Q: What is the target, and where is the binder meant to sit?

A: The target is the protein component of ribonuclease P from Limosilactobacillus fermentum. A nanobody is modelled against two helical stretches, a neighbouring strand and nearby loops. All structures and outcomes here are computed predictions, untested by experiment.

Q: The target sequence is: MKKSYRIKKESDFQRVFETHNSVANHKFVIYQMQKPNQPHFRVGISVGKKVGNAVQRGWVKRRIRQTLLEVKPELKQDVDFLVIARKSAADLSMKEIKKNLVHALTLAHLFEEK

The starting nanobody is: DVQLVESGGGLVQAGGSLRLSCAASGFTFSDYYMYWGRQAPGKGREWVSGVSDSGLNIAYASSVKGRFTISRDNAKNTLYLQMNNLKPEDTALYYCARLAVIFPRGGIRRLIHWGQGTQVTVSS

This is the structural model for those sequences.
């Protein structure tokens, strides 16, 4: 995923978090912030220490990125959002990560609905 | 054929409670994540809550969190939505949904089967 689609600044990440506009399932928490002048979405990914060691956290983070890349054409564009992995995400296969993340994004209304 | 039949809707005063049920047939209910969606008059359909196949993985839209409780009984092939502290903005046609995530040739697609819906009307 291109760097322009990533939230890079900690202050931008914090702004989205502070909207308190969130949904969660047992595996992921999704925060979002409307960005009406933004040409495409930006996403921040957080995989904290409770998920596992550095190898496990890296693995989960890469799988989240892969999922986001695969659904990118179907996501809303005028939004910043966060994907926060919960502890139970450590036990998921690649397929389960994709499935659970798509379910969380669906509840967050982050898909363009036709 | 997949069938989802909602019941338990009705007219209720603000602050009141309702319990919706969704009877499922034509598929192995315990293999699927299940959802409630709703559609208010003149608006698009929105997701309300979802629950994993095991019942252990639950999510809510922010507008209903703390007031609504989703549950399922896999032995009875039934999905539930307990709605407490109802508000006029909760007035909508409520739908049970089965959402499957499939992976056709390196992509991801959502396949959604909707029920017929049950009307919930909250008077002020």
């Amino acid at each position: 995923m291109k760097k322009s689609y990533r939230i890079k600044k900690e202050s931008d990440f914090q702004r989205v978090f502070e909207t308190h506009n969130s949904v969660a399932n047992h595996k992921f928490v999704i925060y979002q912030m409307q960005k009406p002048n933004q040409p495409h979405f930006r996403v921040g990914i957080s995989v904290g220490k409770k998920v596992g060691n550095a190898v496990q956290r890296g693995w989960v983070k890469r799988r989240i990125r892969q999922t986001l890349l695969e659904v990118k054409p179907e996501l809303k564009q005028d939004v910043d959002f966060l994907v926060i992995a919960r502890k139970s995400a450590a036990d998921l296969s690649m397929k389960e990560i994709k499935k659970n993340l798509v379910h969380a994004l669906t509840l967050a209304h982050l898909f363009e609905e036709k | 054929d997949v069938q989802l039949v909602e019941s338990g809707g009705g007219l209720v005063q603000a602050g009141g409670s309702l319990r919706l049920s969704c009877a499922a047939s034509g598929f192995t209910f315990s293999d699927y994540y299940m959802y409630w969606g709703r559609q208010a008059p003149g608006k698009g359909r929105e997701w309300v809550s979802g629950v994993s196949d095991s019942g252990l993985n639950i999510a809510y839209a922010s507008s209903v969190k703390g007031r609504f409780t989703i549950s399922r009984d896999n032995a009875k092939n039934t999905l539930y939505l307990q709605m407490n502290n109802l508000k006029p903005e909760d007035t909508a046609l409520y739908y049970c949904a089965r959402l499957a995530v499939i992976f056709p040739r390196g992509g991801i697609r959502r396949l959604i089967h909707w029920g017929q819906g049950t009307q919930v009307t909250v008077s002020s």

Numbering runs sequentially along each chain, with no antibody scheme. In the binder's CDR1, Y33 rests against target H103. Would Y33F help or hurt the interaction?

A: It is predicted to help greatly, and becomes the running best. F33 still meets target H103, which gains a hydrogen bond from the backbone of binder N57, while binder V101 loses contact with target K99. The ring seems sufficient, and dropping the hydroxyl may let its neighbours settle better.

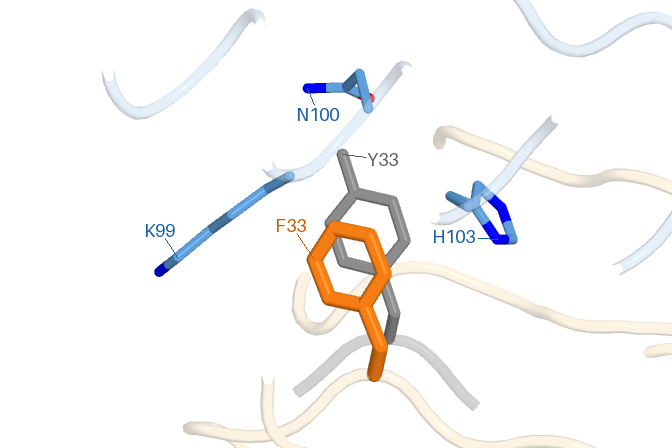
Y33F beside target K99, N100 and H103, with the old side chain gray, the new one orange and target residues blue. Only one of the repeated predictions is pictured each time, with dashes for its possible hydrogen bonds; the description keeps to bonds found in a majority of the models.

Q: Also in CDR1, Y35 hydrogen-bonds to target H103 and lies against H103, T106 and L107. How would you characterise Y35R?

A: Predicted binding is severely impaired. The variant has no reliable placement on the target. A flexible, charged arginine is probably a poor substitute for a ring covering this helix.

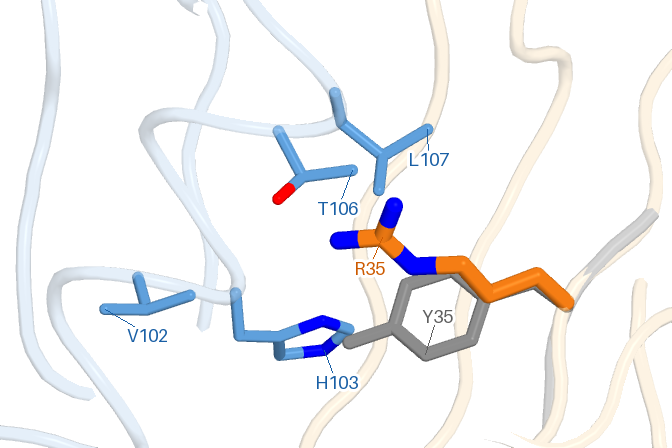
Y35R laid onto the earlier design's pose, with target V102, H103, T106 and L107.

Q: In CDR2, N57 touches target N25 and hydrogen-bonds to target N100 and the H26 backbone, while its own backbone bonds to H103. Would N57D bind better or worse than the running best?

A: Worse, by prediction. D57 touches and hydrogen-bonds to target H26 and forms a salt bridge with K27, but the N100 and H103 bonds go. Binder W47 also trades target E113 for L107. The charge pair apparently cannot replace an amide able to donate hydrogen bonds.

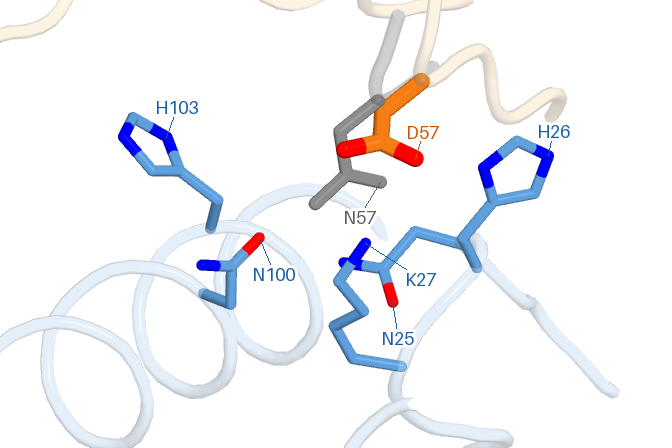
N57D with target N25, H26, K27, N100 and H103.

Q: Should N57L, replacing the same hydrogen-bonding asparagine, be considered a gain-of-binding variant?

A: No, it is expected to lose much of its binding, and no dependable pose emerges. Leucine is similar in size but nonpolar, which suggests that filling the space is not enough.

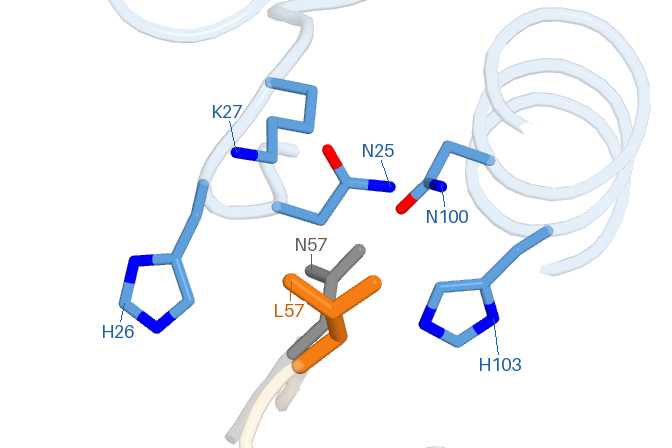
N57L with target N25, H26, K27, N100 and H103.

Q: Compared with the running best, does N57T improve binding at that spot?

A: No, predicted binding declines sharply, and the binder's position is uncertain. Threonine is polar, but its short, branched side chain probably cannot reach the amide's partners.

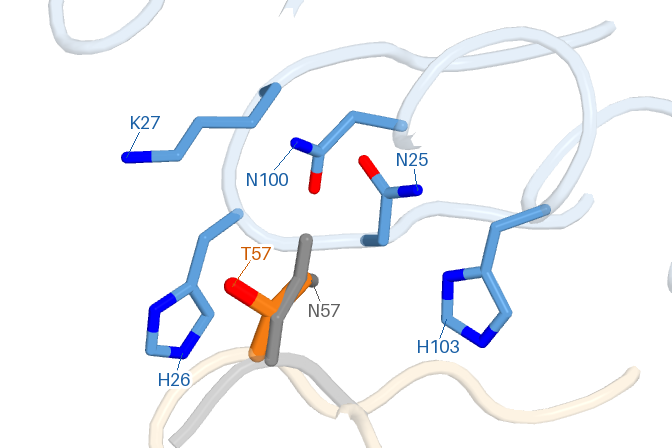
N57T with target N25, H26, K27, N100 and H103.

Q: Next door in CDR2, L56 hydrogen-bonds through its backbone to target H26. Would L56D help or hurt?

A: It hurts in the prediction. D56 only grazes target H26, and binder W47 no longer rests on target E113. Since the original bond comes from the backbone, the new charge may act indirectly by shifting the loop.

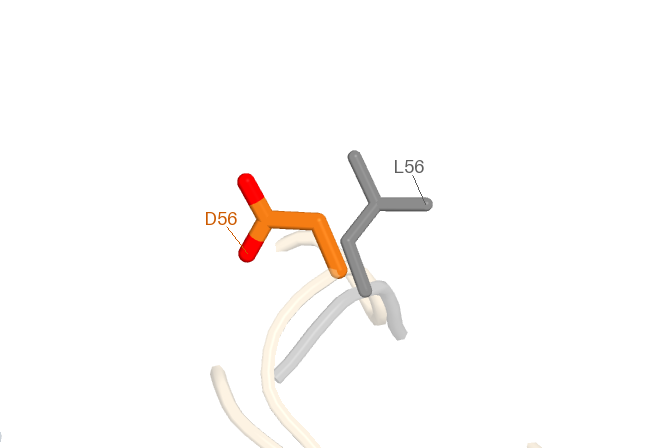
L56D, with no target residue close enough to be drawn.

Q: Binder N57 uses both side chain and backbone to bond with the target. What is the outcome of N57P?

A: Modelled binding is badly impaired, with no trustworthy pose. Proline removes the side-chain amide and the backbone NH and restricts the loop, any of which could disrupt those bonds.

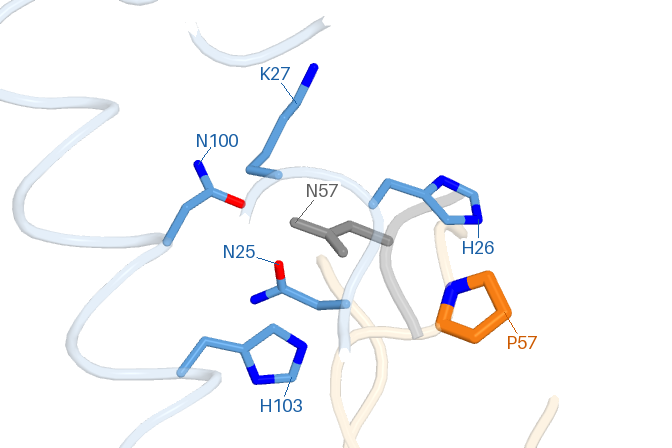
N57P laid onto the earlier design's pose, with target N25, H26, K27, N100 and H103.

Q: In CDR3, V101 leans on target V102. Would V101L bind better or worse than the running best?

A: Better, as computed, so it is carried forward with Y33F. L101 keeps target V102 and also reaches K98 and K99, although binder F103 loses its contact with K98. The longer side chain plausibly covers the hydrocarbon stems of those lysines.

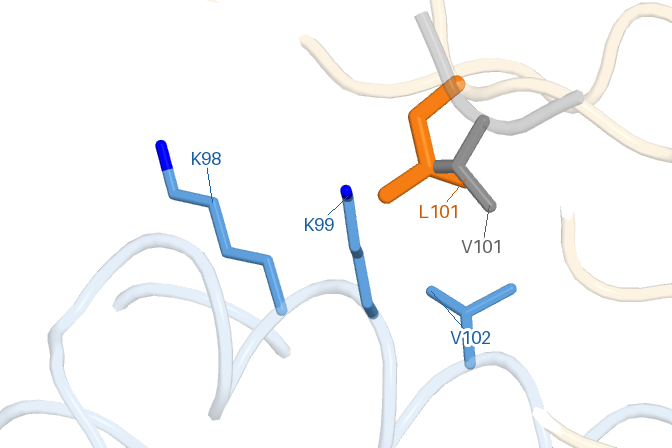
V101L with target K98, K99 and V102.

Q: CDR3's I108 sits against target E70, V71 and K98, with a backbone-to-backbone hydrogen bond to E70. Does I108F count as a gain of binding?

A: No, a large loss is predicted. F108 contacts target V71, E74, V102 and F111 but gives up the E70 bond. Binder R110 loses its bond to target T106, and binder L101 and R109 lose target K98 and E74, respectively. The bulky ring seems to displace the loop.

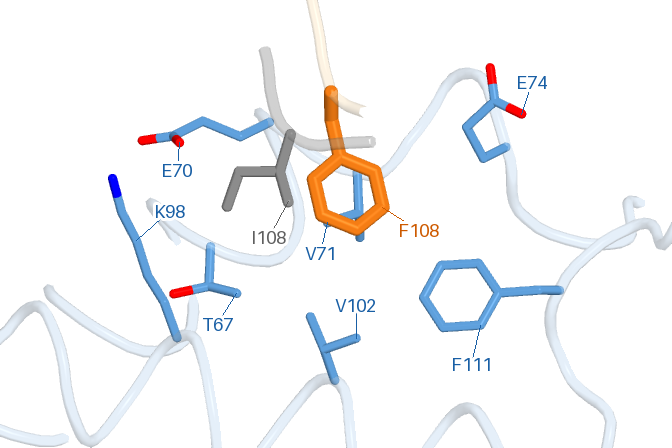
I108F with target T67, E70, V71, E74, K98, V102 and F111.

Q: L99 in CDR3 only brushes target T106. Does L99T improve on the running best?

A: No, computed binding falls steeply, and the variant cannot be placed with confidence. So light a contact does not explain this; leucine may instead support the shape of CDR3.

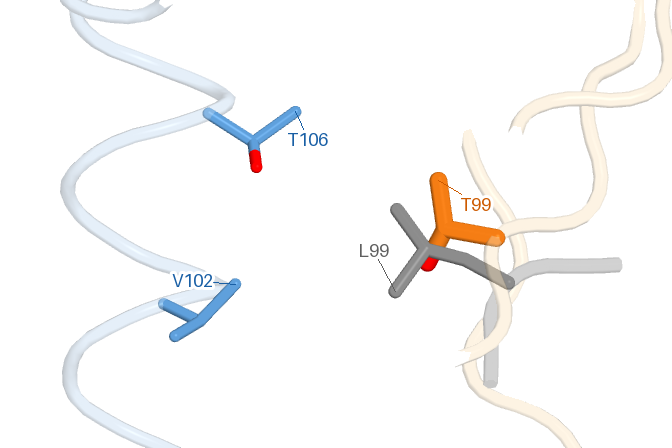
L99T with target V102 and T106.

Q: R110 in CDR3 lies against target V102 and F111, hydrogen-bonds to T106 and forms a salt bridge with E113. Would R110M help or hurt?

A: It is predicted to hurt badly, leaving no reliable pose. Methionine offers a long nonpolar chain, but probably cannot make up for the hydrogen bond and charge pair.

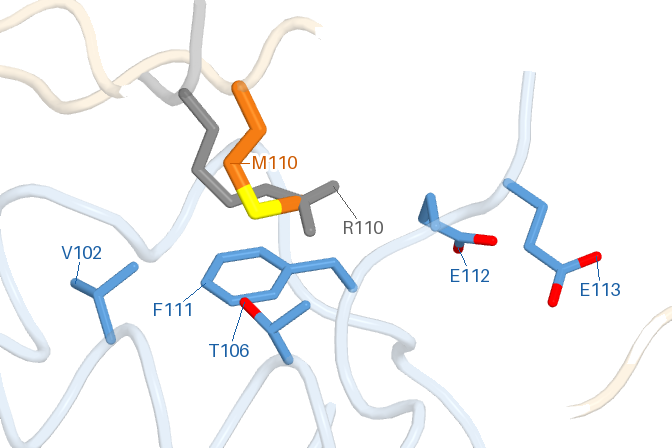
R110M with target V102, T106, F111, E112 and E113.

Q: Back at binder I108, which touches target E70, V71 and K98, how would you characterise I108D?

A: Predicted binding is strongly impaired. D108 forms a salt bridge with target K98, and binder D53 gains one with target K99. However, D108 loses the backbone bond and target V71, and sits against the like-charged E70. Repulsion and lost hydrophobic contact likely outweigh the new pairs.

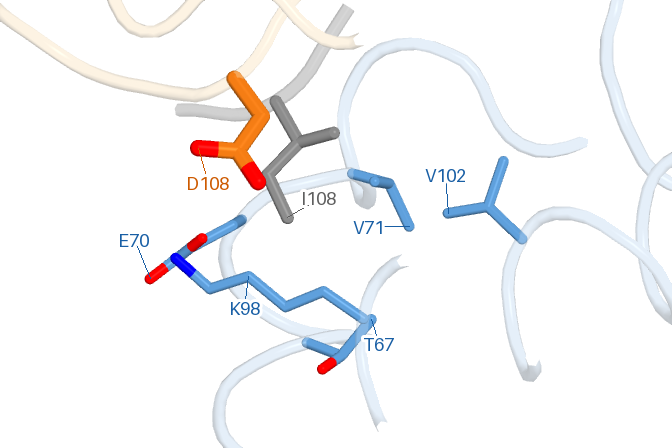
I108D with target T67, E70, V71, K98 and V102.

Q: Binder Y35 covers target H103, T106 and L107. Would Y35S bind better or worse than the running best?

A: Far worse in the model, with no convincing placement. Small serine and long arginine both do poorly here, which points to a need for the ring's broad surface.

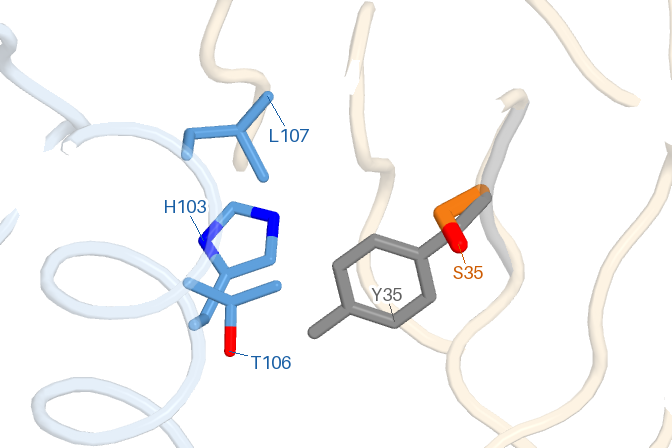
Y35S laid onto the earlier design's pose, with target H103, T106 and L107.

Q: Is L99V, at the binder leucine that skims target T106, a gain-of-binding variant?

A: No, it is expected to lose binding heavily, and its pose is unresolved. Valine is nonpolar, so threonine's polarity cannot be the whole story. Both are shorter than leucine and branch nearer the backbone, which may not suit the loop.

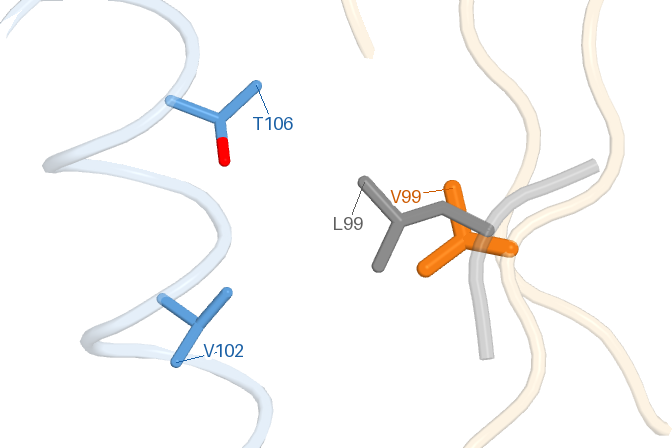
L99V laid onto the earlier design's pose, with target V102 and T106.

Q: G107 in CDR3 makes only glancing contact with target E70. Does G107S improve on the running best?

A: Yes, predicted binding improves, and the mutation joins Y33F and V101L. S107 still only grazes target E70, so the contacts do not explain the gain. Serine might steady the loop by being less flexible than glycine.

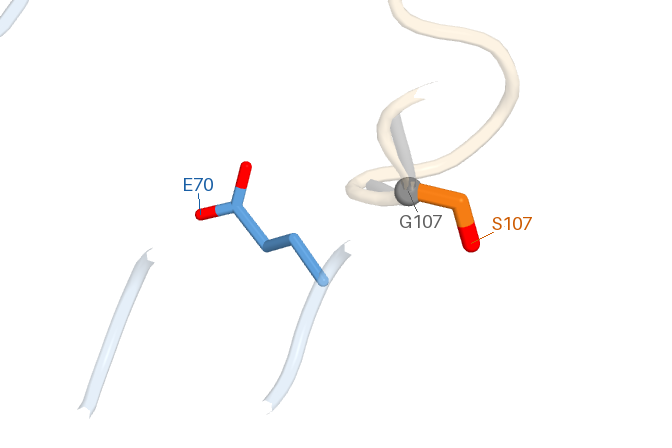
G107S with target E70.

Q: In CDR2, A59 nestles against target N25 and L107. Would A59Q help or hurt?

A: It hurts greatly in the prediction. Q59 touches target V23, A24, N25, H103, A104 and L107, and hydrogen-bonds to N25 and the A104 backbone. Binder Y35 and D53 gain polar contacts too. Yet binder G50 loses its backbone bond to target H103, and binder W47 and N57 no longer rest against target E113 and H26, respectively. Glutamine probably crowds a tight spot and shifts its neighbours.

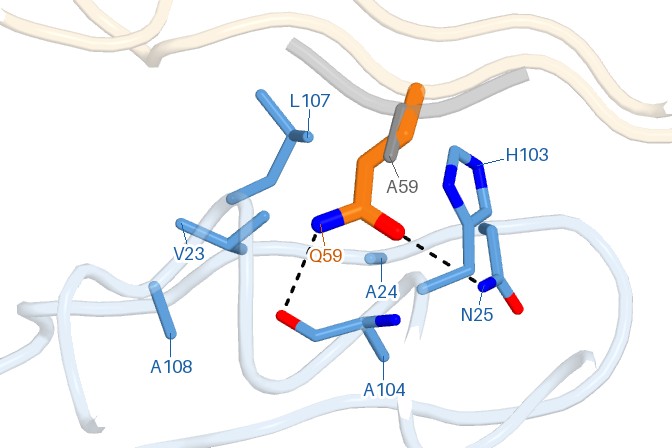
A59Q with target V23, A24, N25, H103, A104, L107 and A108.

Q: Which design is best overall?

A: The one carrying Y33F, V101L and G107S, which has a confidently modelled interface and is predicted to bind far better than the start. Its sequence is: DVQLVESGGGLVQAGGSLRLSCAASGFTFSDYFMYWGRQAPGKGREWVSGVSDSGLNIAYASSVKGRFTISRDNAKNTLYLQMNNLKPEDTALYYCARLALIFPRGSIRRLIHWGQGTQVTVSS

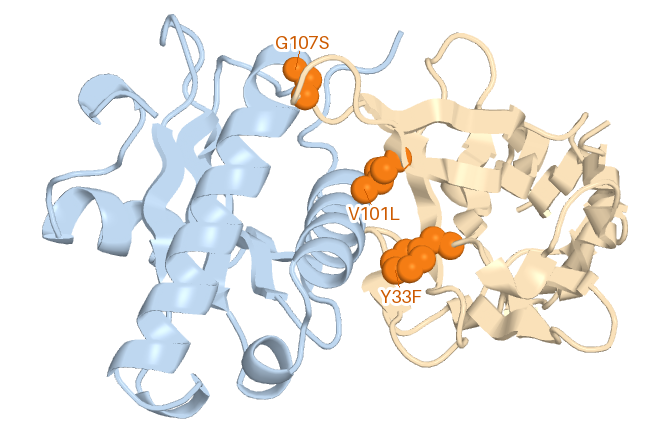
The whole final complex, with the target pale blue, the binder pale orange and the side chains that differ from the start as orange spheres.

Q: What does this target want from a binder?

A: The predictions favor nonpolar cover along the target helix from K98 to L107. Binder F33 and Y35 supply rings around target H103, and L101 spans target K98, K99 and V102. Binder I108 fits against target E70, V71 and K98, where an aliphatic side chain does much better than a ring or an acid.

Around that core, they favor specific polar groups: the amide of binder N57 for target H26 and N100, and the charged tip of binder R110 for target T106 and E113. Framework W47 bonds to target H109 and E113, and binder G50 to target H103, though neither is varied here. The binder also does best with a small alanine at 59, leucines at 56 and 99, and serine at 107, even though those last three side chains show little direct contact.

The predictions argue against removing the binder's ring at 35, replacing the amide at 57 or the charge at 110, shortening 99, or adding bulk at 59 or 108. New contacts, even salt bridges, appear to be a poor trade when they cost the hydrogen bonds already in place.